Recognizing a mixed polar and nonpolar strand surface: questions on a designed minibinder

How does a small protein hold on to a surface where greasy and charged side chains alternate? The target here, a DUF6314 domain-containing protein from Roseobacteraceae, poses that problem. Its exposed strands mix leucine, valine, methionine and phenylalanine with arginine and glutamate, so a binder must cover the nonpolar patches, answer the charges, and pair with the strand backbone. No laboratory measurement stands behind what follows: structures and outcomes alike are computed. Whether any of these designs really binds is unknown.

Target sequence: MAARRAWRLVPELTEFEGAWRLVRDVVHEGAPPARFEGEATFMPGQGGLVYRESGVLTVAGQVPMRAERGYLWRAREDGGIDVVFEDGRFFHSITGDAEARHWCDPDMYVVRYEFAGWPDWSATWQVRGPRKAYRMVSRYSRSGN

Starting binder sequence, 92 residues: MLRFTIVDAVLDGDDVYIFVRFDDGSERVYRINLKQVMRAFGLSTDARLRVVFRDGKAYVYVTYKDGKVYVLIISSDGDMLRLTIKEVEDEQ

Modelled complex:
């Protein structure tokens, strides 16, 4: 059934469980690149998986900083994944190779997930604000391999 | 190995200056450009910034026109600065 092939493109939520190496590159006009290198974990809880990322942010000309952030990932009844902020507010959905859009006034967030190289996968974010646009690419691979 | 704590934080334009004191009593100031940090985590830079220093931490409030607020918490792990990003309910 053609309408159901989207489920086969998005891994089941349980396939994300565990630890991942994470590298994020930030590309923006006229500025030195920024890079975040670390680990992401998906652990059962909160009605799905608790996502946490932790690593080192490097920005040219500044002291490096350890950084951390979290989200909640929950299975949809229709086979996709909802990504939710830690406070419970909806962020976006992962439903295949289609772009997800999220309005966070004053900005529009556009995210595209790529799972074709599973278990290697990536998320590309384009953030468009009133004055400029910038892009960041997060790349995930299994830890220890 | 020298460890440090944060003793003050001051906002000037887009830069927060983090004042630290090491175990040997020496002091340094780290300059952090908040726009570059915000971009690394997908936050719009079209925001009002405010810093509150409290209990050894710098709380950088990022407020947007629609009232949404993020807080960037800059603290010390002892040997390195640590950044935590949280969404804050519209209570500020």
């Amino acid at each position: 059934m053609a309408a159901r092939r989207a489920w086969r493109l998005v891994p089941e939520l349980t396939e994300f469980e565990g630890a991942w190496r994470l590298v994020r590159d930030v590309v923006h006009e006229g500025a030195p690149p920024a890079r975040f290198e670390g680990e992401a974990t998906f652990m059962p809880g909160q009605g799905g998986l608790v996502y946490r990322e932790s690593g080192v942010l490097t920005v040219a000309g500044q002291v490096p900083m350890r950084a951390e952030r979290g989200y909640l990932w929950r299975a949809r009844e229709d086979g996709g994944i909802d990504v939710v902020f830690e406070d419970g507010r909806f962020f976006h959905s992962i439903t295949g190779d289609a772009e997800a859009r999220h309005w966070c006034d004053p900005d529009m967030y556009v995210v595209r997930y790529e799972f074709a190289g599973w278990p290697d996968w990536s998320a590309t974010w384009q953030v468009r604000g009133p004055r400029k646009a910038y892009r960041m690419v997060s790349r995930y691979s299994r830890s220890g391999n | 190995m020298l460890r440090f704590t944060i003793v003050d934080a001051v906002l000037d334009g887009d830069d927060v200056y983090i004042f630290v004191r090491f175990d040997d009593g020496s002091e340094r100031v780290y300059r952090i450009n908040l726009k570059q940090v915000m971009r690394a985590f997908g936050l719009s830079t079209d925001a009002r910034l405010r810093v509150v220093f409290r209990d050894g931490k710098a709380y950088v409030y990022v407020t947007y026109k629609d009232g949404k607020v993020y807080v960037l918490i800059i603290s010390s792990d002892g040997d390195m600065l640590r950044l935590t990003i949280k969404e804050v309910e519209d209570e500020q």

In the starting model, the binder's last strand (L81 to E87) runs along target residues R66 to R69, with backbone hydrogen bonds to R66 and E68. Its first helix places V37, A40 and F41 over target L57, F36 and A67, while binder D77 and D79 form salt bridges with target R66. Each candidate below is compared with the parent sequence, meaning the best design so far.

1. Does Y70I + L83E confer improved recognition of the target? Result: No, predicted recognition worsens, and the parent sequence stays. L83 sits in the binder's last strand, against target A67. E83 keeps the backbone hydrogen bonds to R66 and E68, but its side chain now lies against M65. Y70, on the neighboring strand, had only slight contact with target R69 and F85, and I70 has none. A likely reason is that a charged carboxylate suits this nonpolar spot less well than leucine, though the two substitutions are not separated.

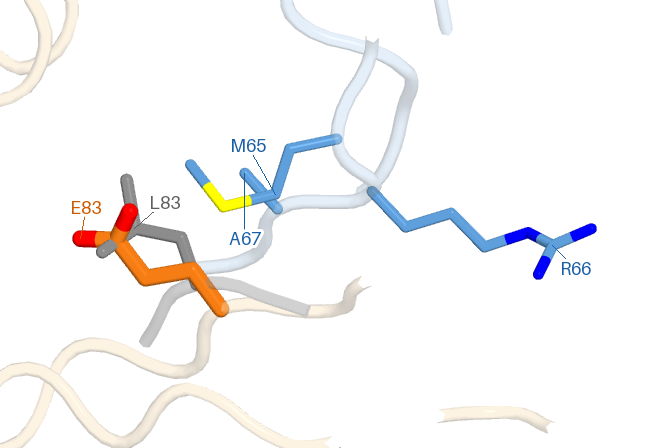
Close-up of L83E from the first candidate, with the old side chain in gray, the new one in orange, and target residues M65, R66 and A67 in blue. Only one of the repeated predictions is pictured each time, with dashes for its possible hydrogen bonds; some don't hold up in repeat predictions, and the text doesn't count them.

2. For the T45V + L83E variant, indicate the direction of any change in binding to the target. Result: Downward: predicted binding deteriorates, and the parent sequence is kept. E83 again trades A67 for M65 while its backbone bonds persist. In a binder loop, V45 rests more firmly on target K132 than T45 did, and nearby D46 gains a salt bridge with target R131. These gains evidently do not compensate. The same inference applies as before: a charge replaces a nonpolar side chain at position 83.

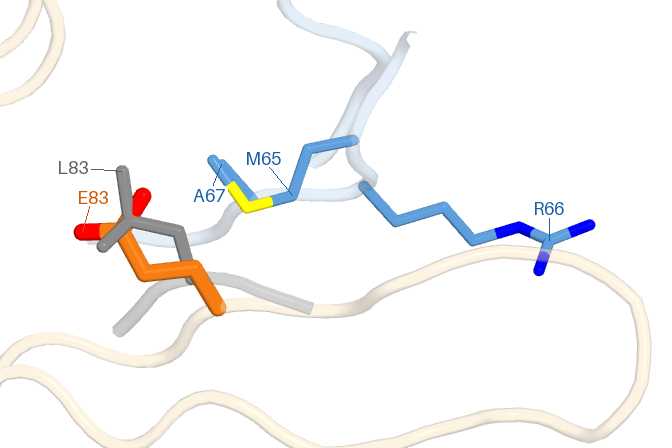
Close-up of L83E from the second candidate, with target residues M65, R66 and A67.

3. Sorry for my English, but I want to ask: after the I32M + V88Y mutation, is the binding to the target going down? Result: No, it stays about level in the prediction, and the parent sequence is unchanged. I32, on a central binder strand, touches target M65, and M32 does the same. V88, near the binder's end, only grazes target R89, and Y88 loses even that. One nonpolar side chain probably stands in for another at position 32.

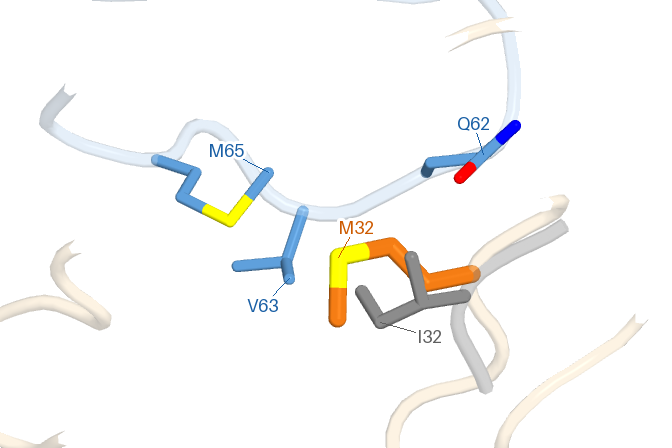
Close-up of I32M, with target residues Q62, V63 and M65.

4. What is the expected binding outcome of Q36H + D90K? Result: Probably improved binding, so both substitutions are carried forward. Q36, on the helix, touches target V59 and hydrogen-bonds to Q62. H36 gives up that bond, keeps V59 and adds P32. The flat imidazole ring may suit this proline and valine surface. Position 90, in the tail, touches nothing on the target before or after, so the contacts offer no role for K90, but its share is not isolated.

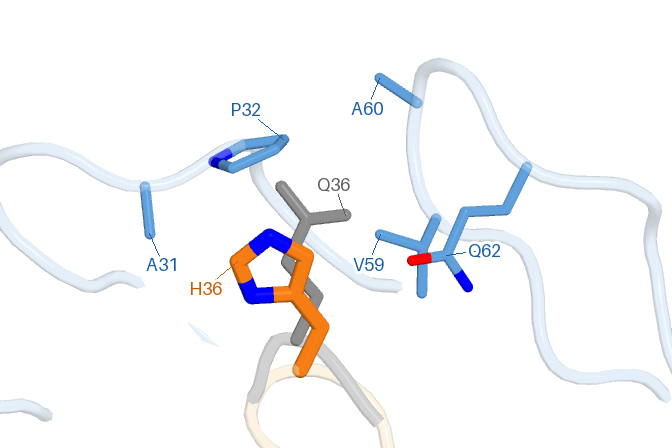
Close-up of Q36H, with target residues A31, P32, V59, A60 and Q62.

5. Is binding better after F41Q + G42I, or not? Result: Not. It is predicted to be much worse, and the parent sequence, now with H36 and K90, stays. F41, at the helix end, covers target F36, A67 and R69. Q41 meets F91 instead, and the whole binder shifts: V37 leaves L57, and the backbone bond to Q62 passes from N33 to R31. I42, in the adjoining loop, makes only slight contact with Y109. Losing a large aromatic side chain from a nonpolar pocket plausibly contributes, though G42I may too.

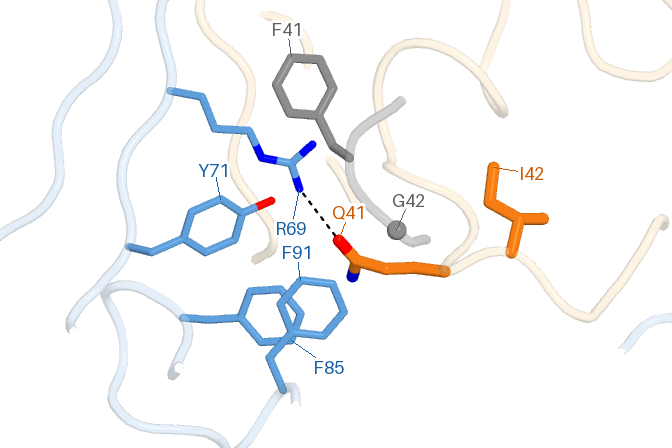
Close-up of F41Q and G42I, with the old binder laid onto the new pose and target residues R69, Y71, F85 and F91.

6. Does L81E + T84H confer improved recognition of the target? Result: No, predicted recognition worsens greatly, and the parent sequence is retained. Both positions lie in the last strand, where L81 covers target M65 and pairs with the R66 backbone, and T84 hydrogen-bonds to E68. The model cannot place this variant reliably, so its new contacts cannot be read. Glutamate in place of leucine beside methionine is one plausible cause.

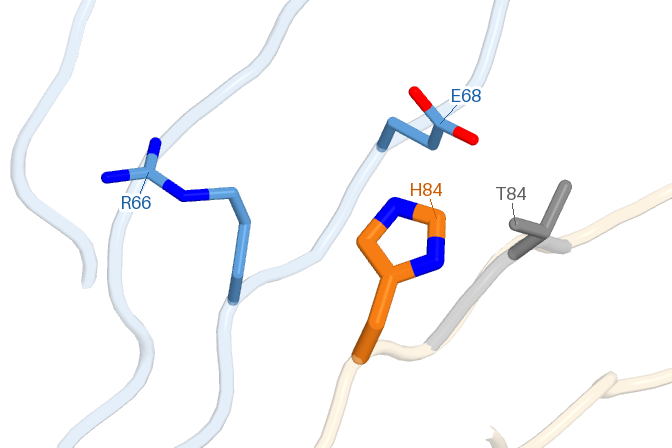
Close-up of T84H, with the variant laid onto the earlier design's pose and target residues R66 and E68.

7. For the L81K + R82Y variant, indicate the direction of any change in binding to the target. Result: Downward, and steeply: predicted binding deteriorates, leaving the parent sequence in place. K81 still pairs with the R66 backbone and touches V63 and M65. Y82 still lies against R66 but loses R82's salt bridge with target E68. That lost charge pairing is a reasonable suspect, although K81 also brings a charge to a nonpolar spot.

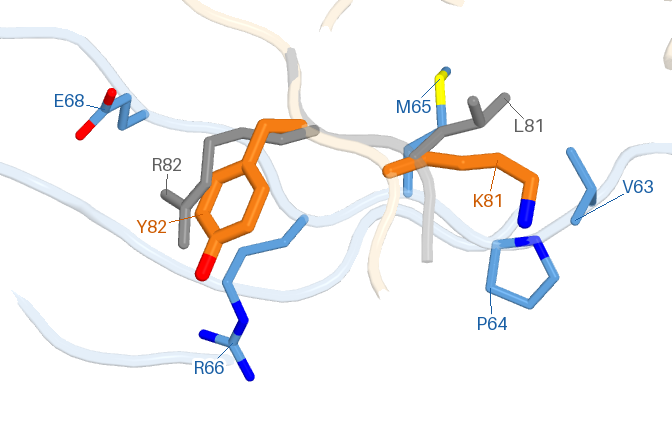
Close-up of L81K and R82Y, with target residues V63, P64, M65, R66 and E68.

8. Sorry for my English, but I want to ask: after the Y30K + L43I mutation, is the binding to the target going down? Result: No, it stays about level by prediction, and the parent sequence remains. Y30, on a binder strand, lies against target V63, and so does K30, perhaps through the nonpolar part of its long side chain. In the loop after the helix, I43 grazes Y109 and Y134 just as L43 did.

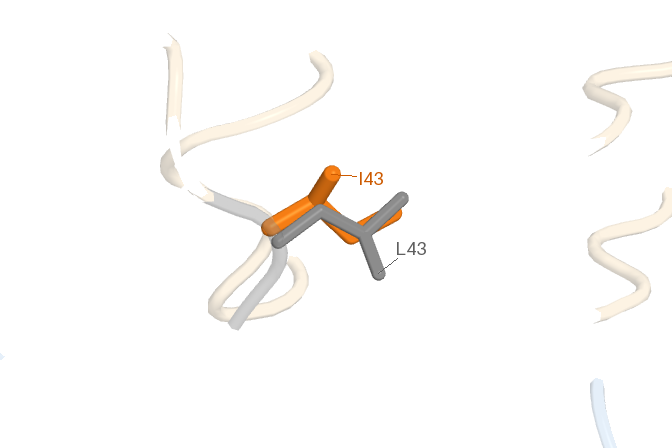
Close-up of L43I, where no target residue is close enough to be drawn.

9. What is the expected binding outcome of H36D + T84V? Result: Probably about unchanged binding, so the parent sequence keeps H36 and T84. D36 loses P32, stays on V59 and gains a hydrogen bond to Q62. V84, in the last strand, still touches E68 but cannot repeat the threonine's hydrogen bond through its side chain. Gains and losses may roughly cancel, but the pair does not show what either substitution does alone.

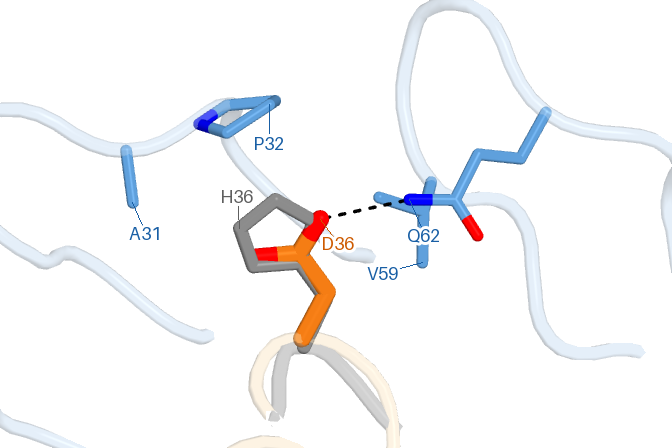
Close-up of H36D, with target residues A31, P32, V59 and Q62.

10. Is binding better after N33D + S44T, or not? Result: Not better; the prediction is about unchanged, and the parent sequence stands. N33, on a binder strand, bonds to target Q62 through its backbone, and D33 keeps that bond. In the loop after the helix, T44 loses S44's hydrogen bond to D107 but keeps its backbone bond to Y109 and its contact with that ring. Small polar side chains have simply replaced similar ones, which probably explains the modest effect.

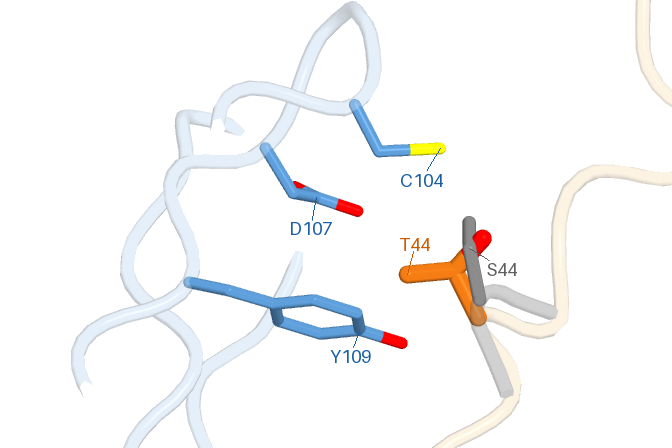
Close-up of S44T, with target residues C104, D107 and Y109.

11. Does A40Q + I85D confer improved recognition of the target? Result: No, predicted recognition worsens greatly, and the parent sequence is kept. On the helix, Q40 touches F36 as well as A40's partner L57, but V37 loses L57 and F41 loses F36. In the last strand, D85 gains a salt bridge with target R69 while the backbone pairing with E68 disappears. The longer, polar glutamine may disturb the nonpolar helix contacts, but D85 could equally be responsible.

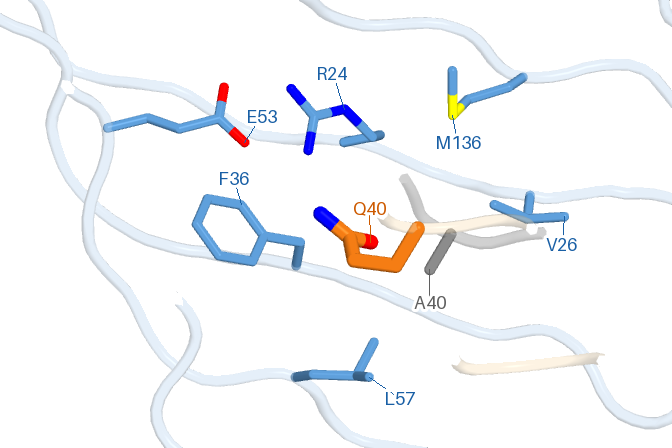
Close-up of A40Q, with target residues R24, V26, F36, E53, L57 and M136.

12. For the F41L + Y70F variant, indicate the direction of any change in binding to the target. Result: Downward: predicted binding deteriorates, and the parent sequence stays. L41 keeps its backbone bond to R69 but loses contact with F36, A67 and R69. F70 loses Y70's contact with target F85, and I85 loses its backbone bond to E68. Leucine, smaller than phenylalanine, probably fills the space at the helix end less fully, though F70 may share the blame.

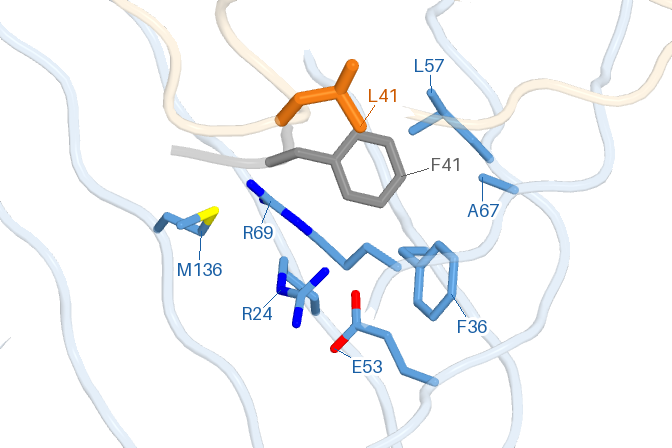
Close-up of F41L, with target residues R24, F36, E53, L57, A67, R69 and M136.

13. Sorry for my English, but I want to ask: after the A40V + Y64K mutation, is the binding to the target going down? Result: No, it stays about level in the model, and the parent sequence is not replaced. V40 keeps L57, adds V26 and F36, and gains a backbone bond to R24. Against this, K64, on a middle strand, nearly loses Y64's contact with C104, and I85 loses its backbone bond to E68. The extra nonpolar contact from valine may be offset by these losses.

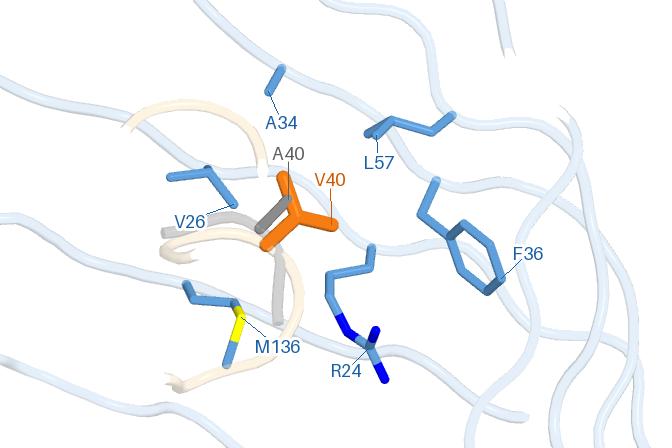
Close-up of A40V, with target residues R24, V26, A34, F36, L57 and M136.

14. What is the expected binding outcome of F41Y + I85D? Result: Probably diminished binding, so the parent sequence is retained. Y41 hydrogen-bonds to the backbone of E68 and touches R69, but loses F36, A67 and its own backbone bond to R69. D85 only grazes E68 and R69, without I85's backbone pairing. The added hydroxyl may fit poorly among nonpolar neighbors, but D85 is an equally open explanation.

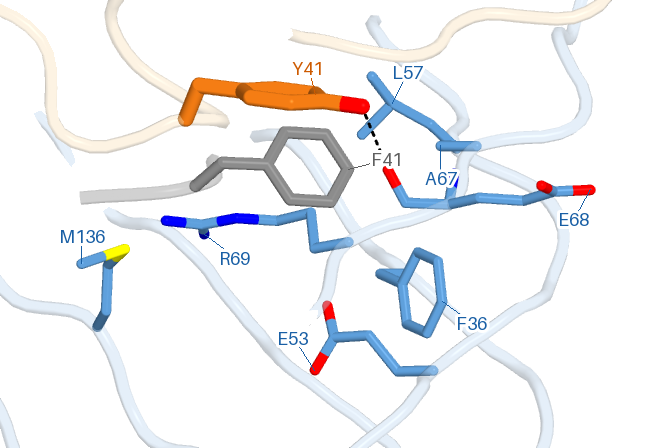
Close-up of F41Y, with target residues F36, E53, L57, A67, E68, R69 and M136.

15. Is binding better after S44W + Y70H, or not? Result: Better, yes, by prediction, and both substitutions join the parent sequence. W44 gives up S44's hydrogen bonds to D107 and Y109, yet stays against Y109 and adds C104. H70 remains against target F85, as Y70 was. Elsewhere, H36 reaches A31, and R39 gains a backbone bond to Y134. Tryptophan's large aromatic surface probably suits Y109, though H70's contribution is not separated.

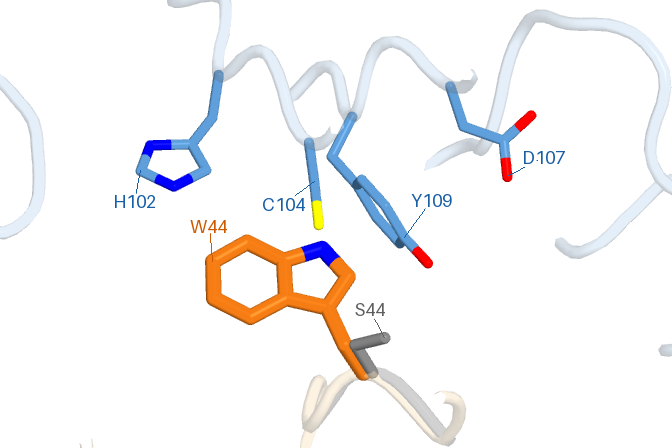
Close-up of S44W, with target residues H102, C104, D107 and Y109.

16. Does V69S + I85A confer improved recognition of the target? Result: No, predicted recognition worsens, and the parent sequence stays. A85 keeps the backbone bond to E68 but no longer reaches R69. S69, on the adjacent strand, grazes R89 just as V69 did. Further off, F41 loses F36 and R39 loses its backbone bond to Y134. The small alanine probably leaves less nonpolar cover in the last strand, but V69S was changed alongside it.

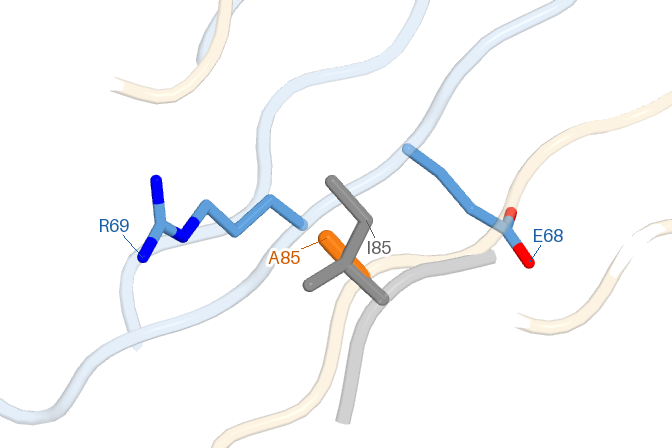
Close-up of I85A, with target residues E68 and R69.

Which design is best overall? It is the one carrying Q36H + D90K + S44W + Y70H, predicted to bind far better than the starting design.

Final binder sequence: MLRFTIVDAVLDGDDVYIFVRFDDGSERVYRINLKHVMRAFGLWTDARLRVVFRDGKAYVYVTYKDGKVHVLIISSDGDMLRLTIKEVEKEQ

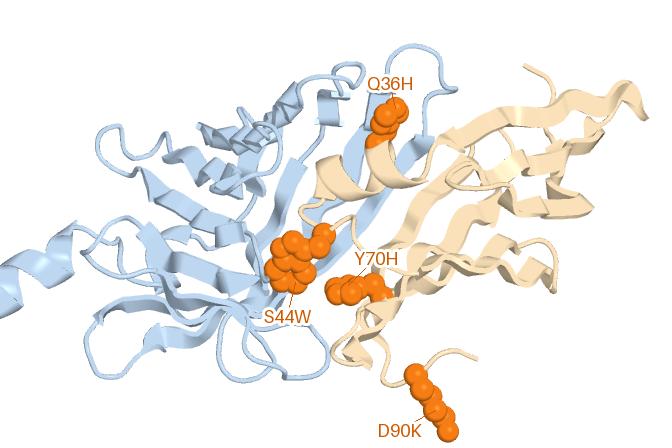
The whole final complex, with the target in pale blue, the binder in pale orange, and the side chains that differ from the start as orange spheres.

What, then, does this target want from a binder? The predictions favor a last strand that pairs with the R66 and E68 backbone while keeping nonpolar side chains at L81, L83 and I85. Every candidate that put a charge at one of these positions fared worse, as did the one with alanine at 85, though always with a second substitution present. Backbone pairing alone does not seem to suffice: E83 and K81 both kept it. R82 is worth keeping for its salt bridge with target E68, as are D77 and D79 for theirs with R66, although the two aspartates were never varied.

On the helix, phenylalanine is favored at 41, since glutamine, leucine and tyrosine all came with losses. Position 40 appears to tolerate valine; glutamine there came with a large loss, but alongside I85D. At the rim, aromatic side chains look useful: H36 by P32 and V59, and W44 by Y109 and C104, each with its partner's share unresolved. Positions 30, 32 and 33 seem more forgiving, at least for the substitutions tried. The main things to avoid are charges in the nonpolar strand positions and the loss of F41's bulk.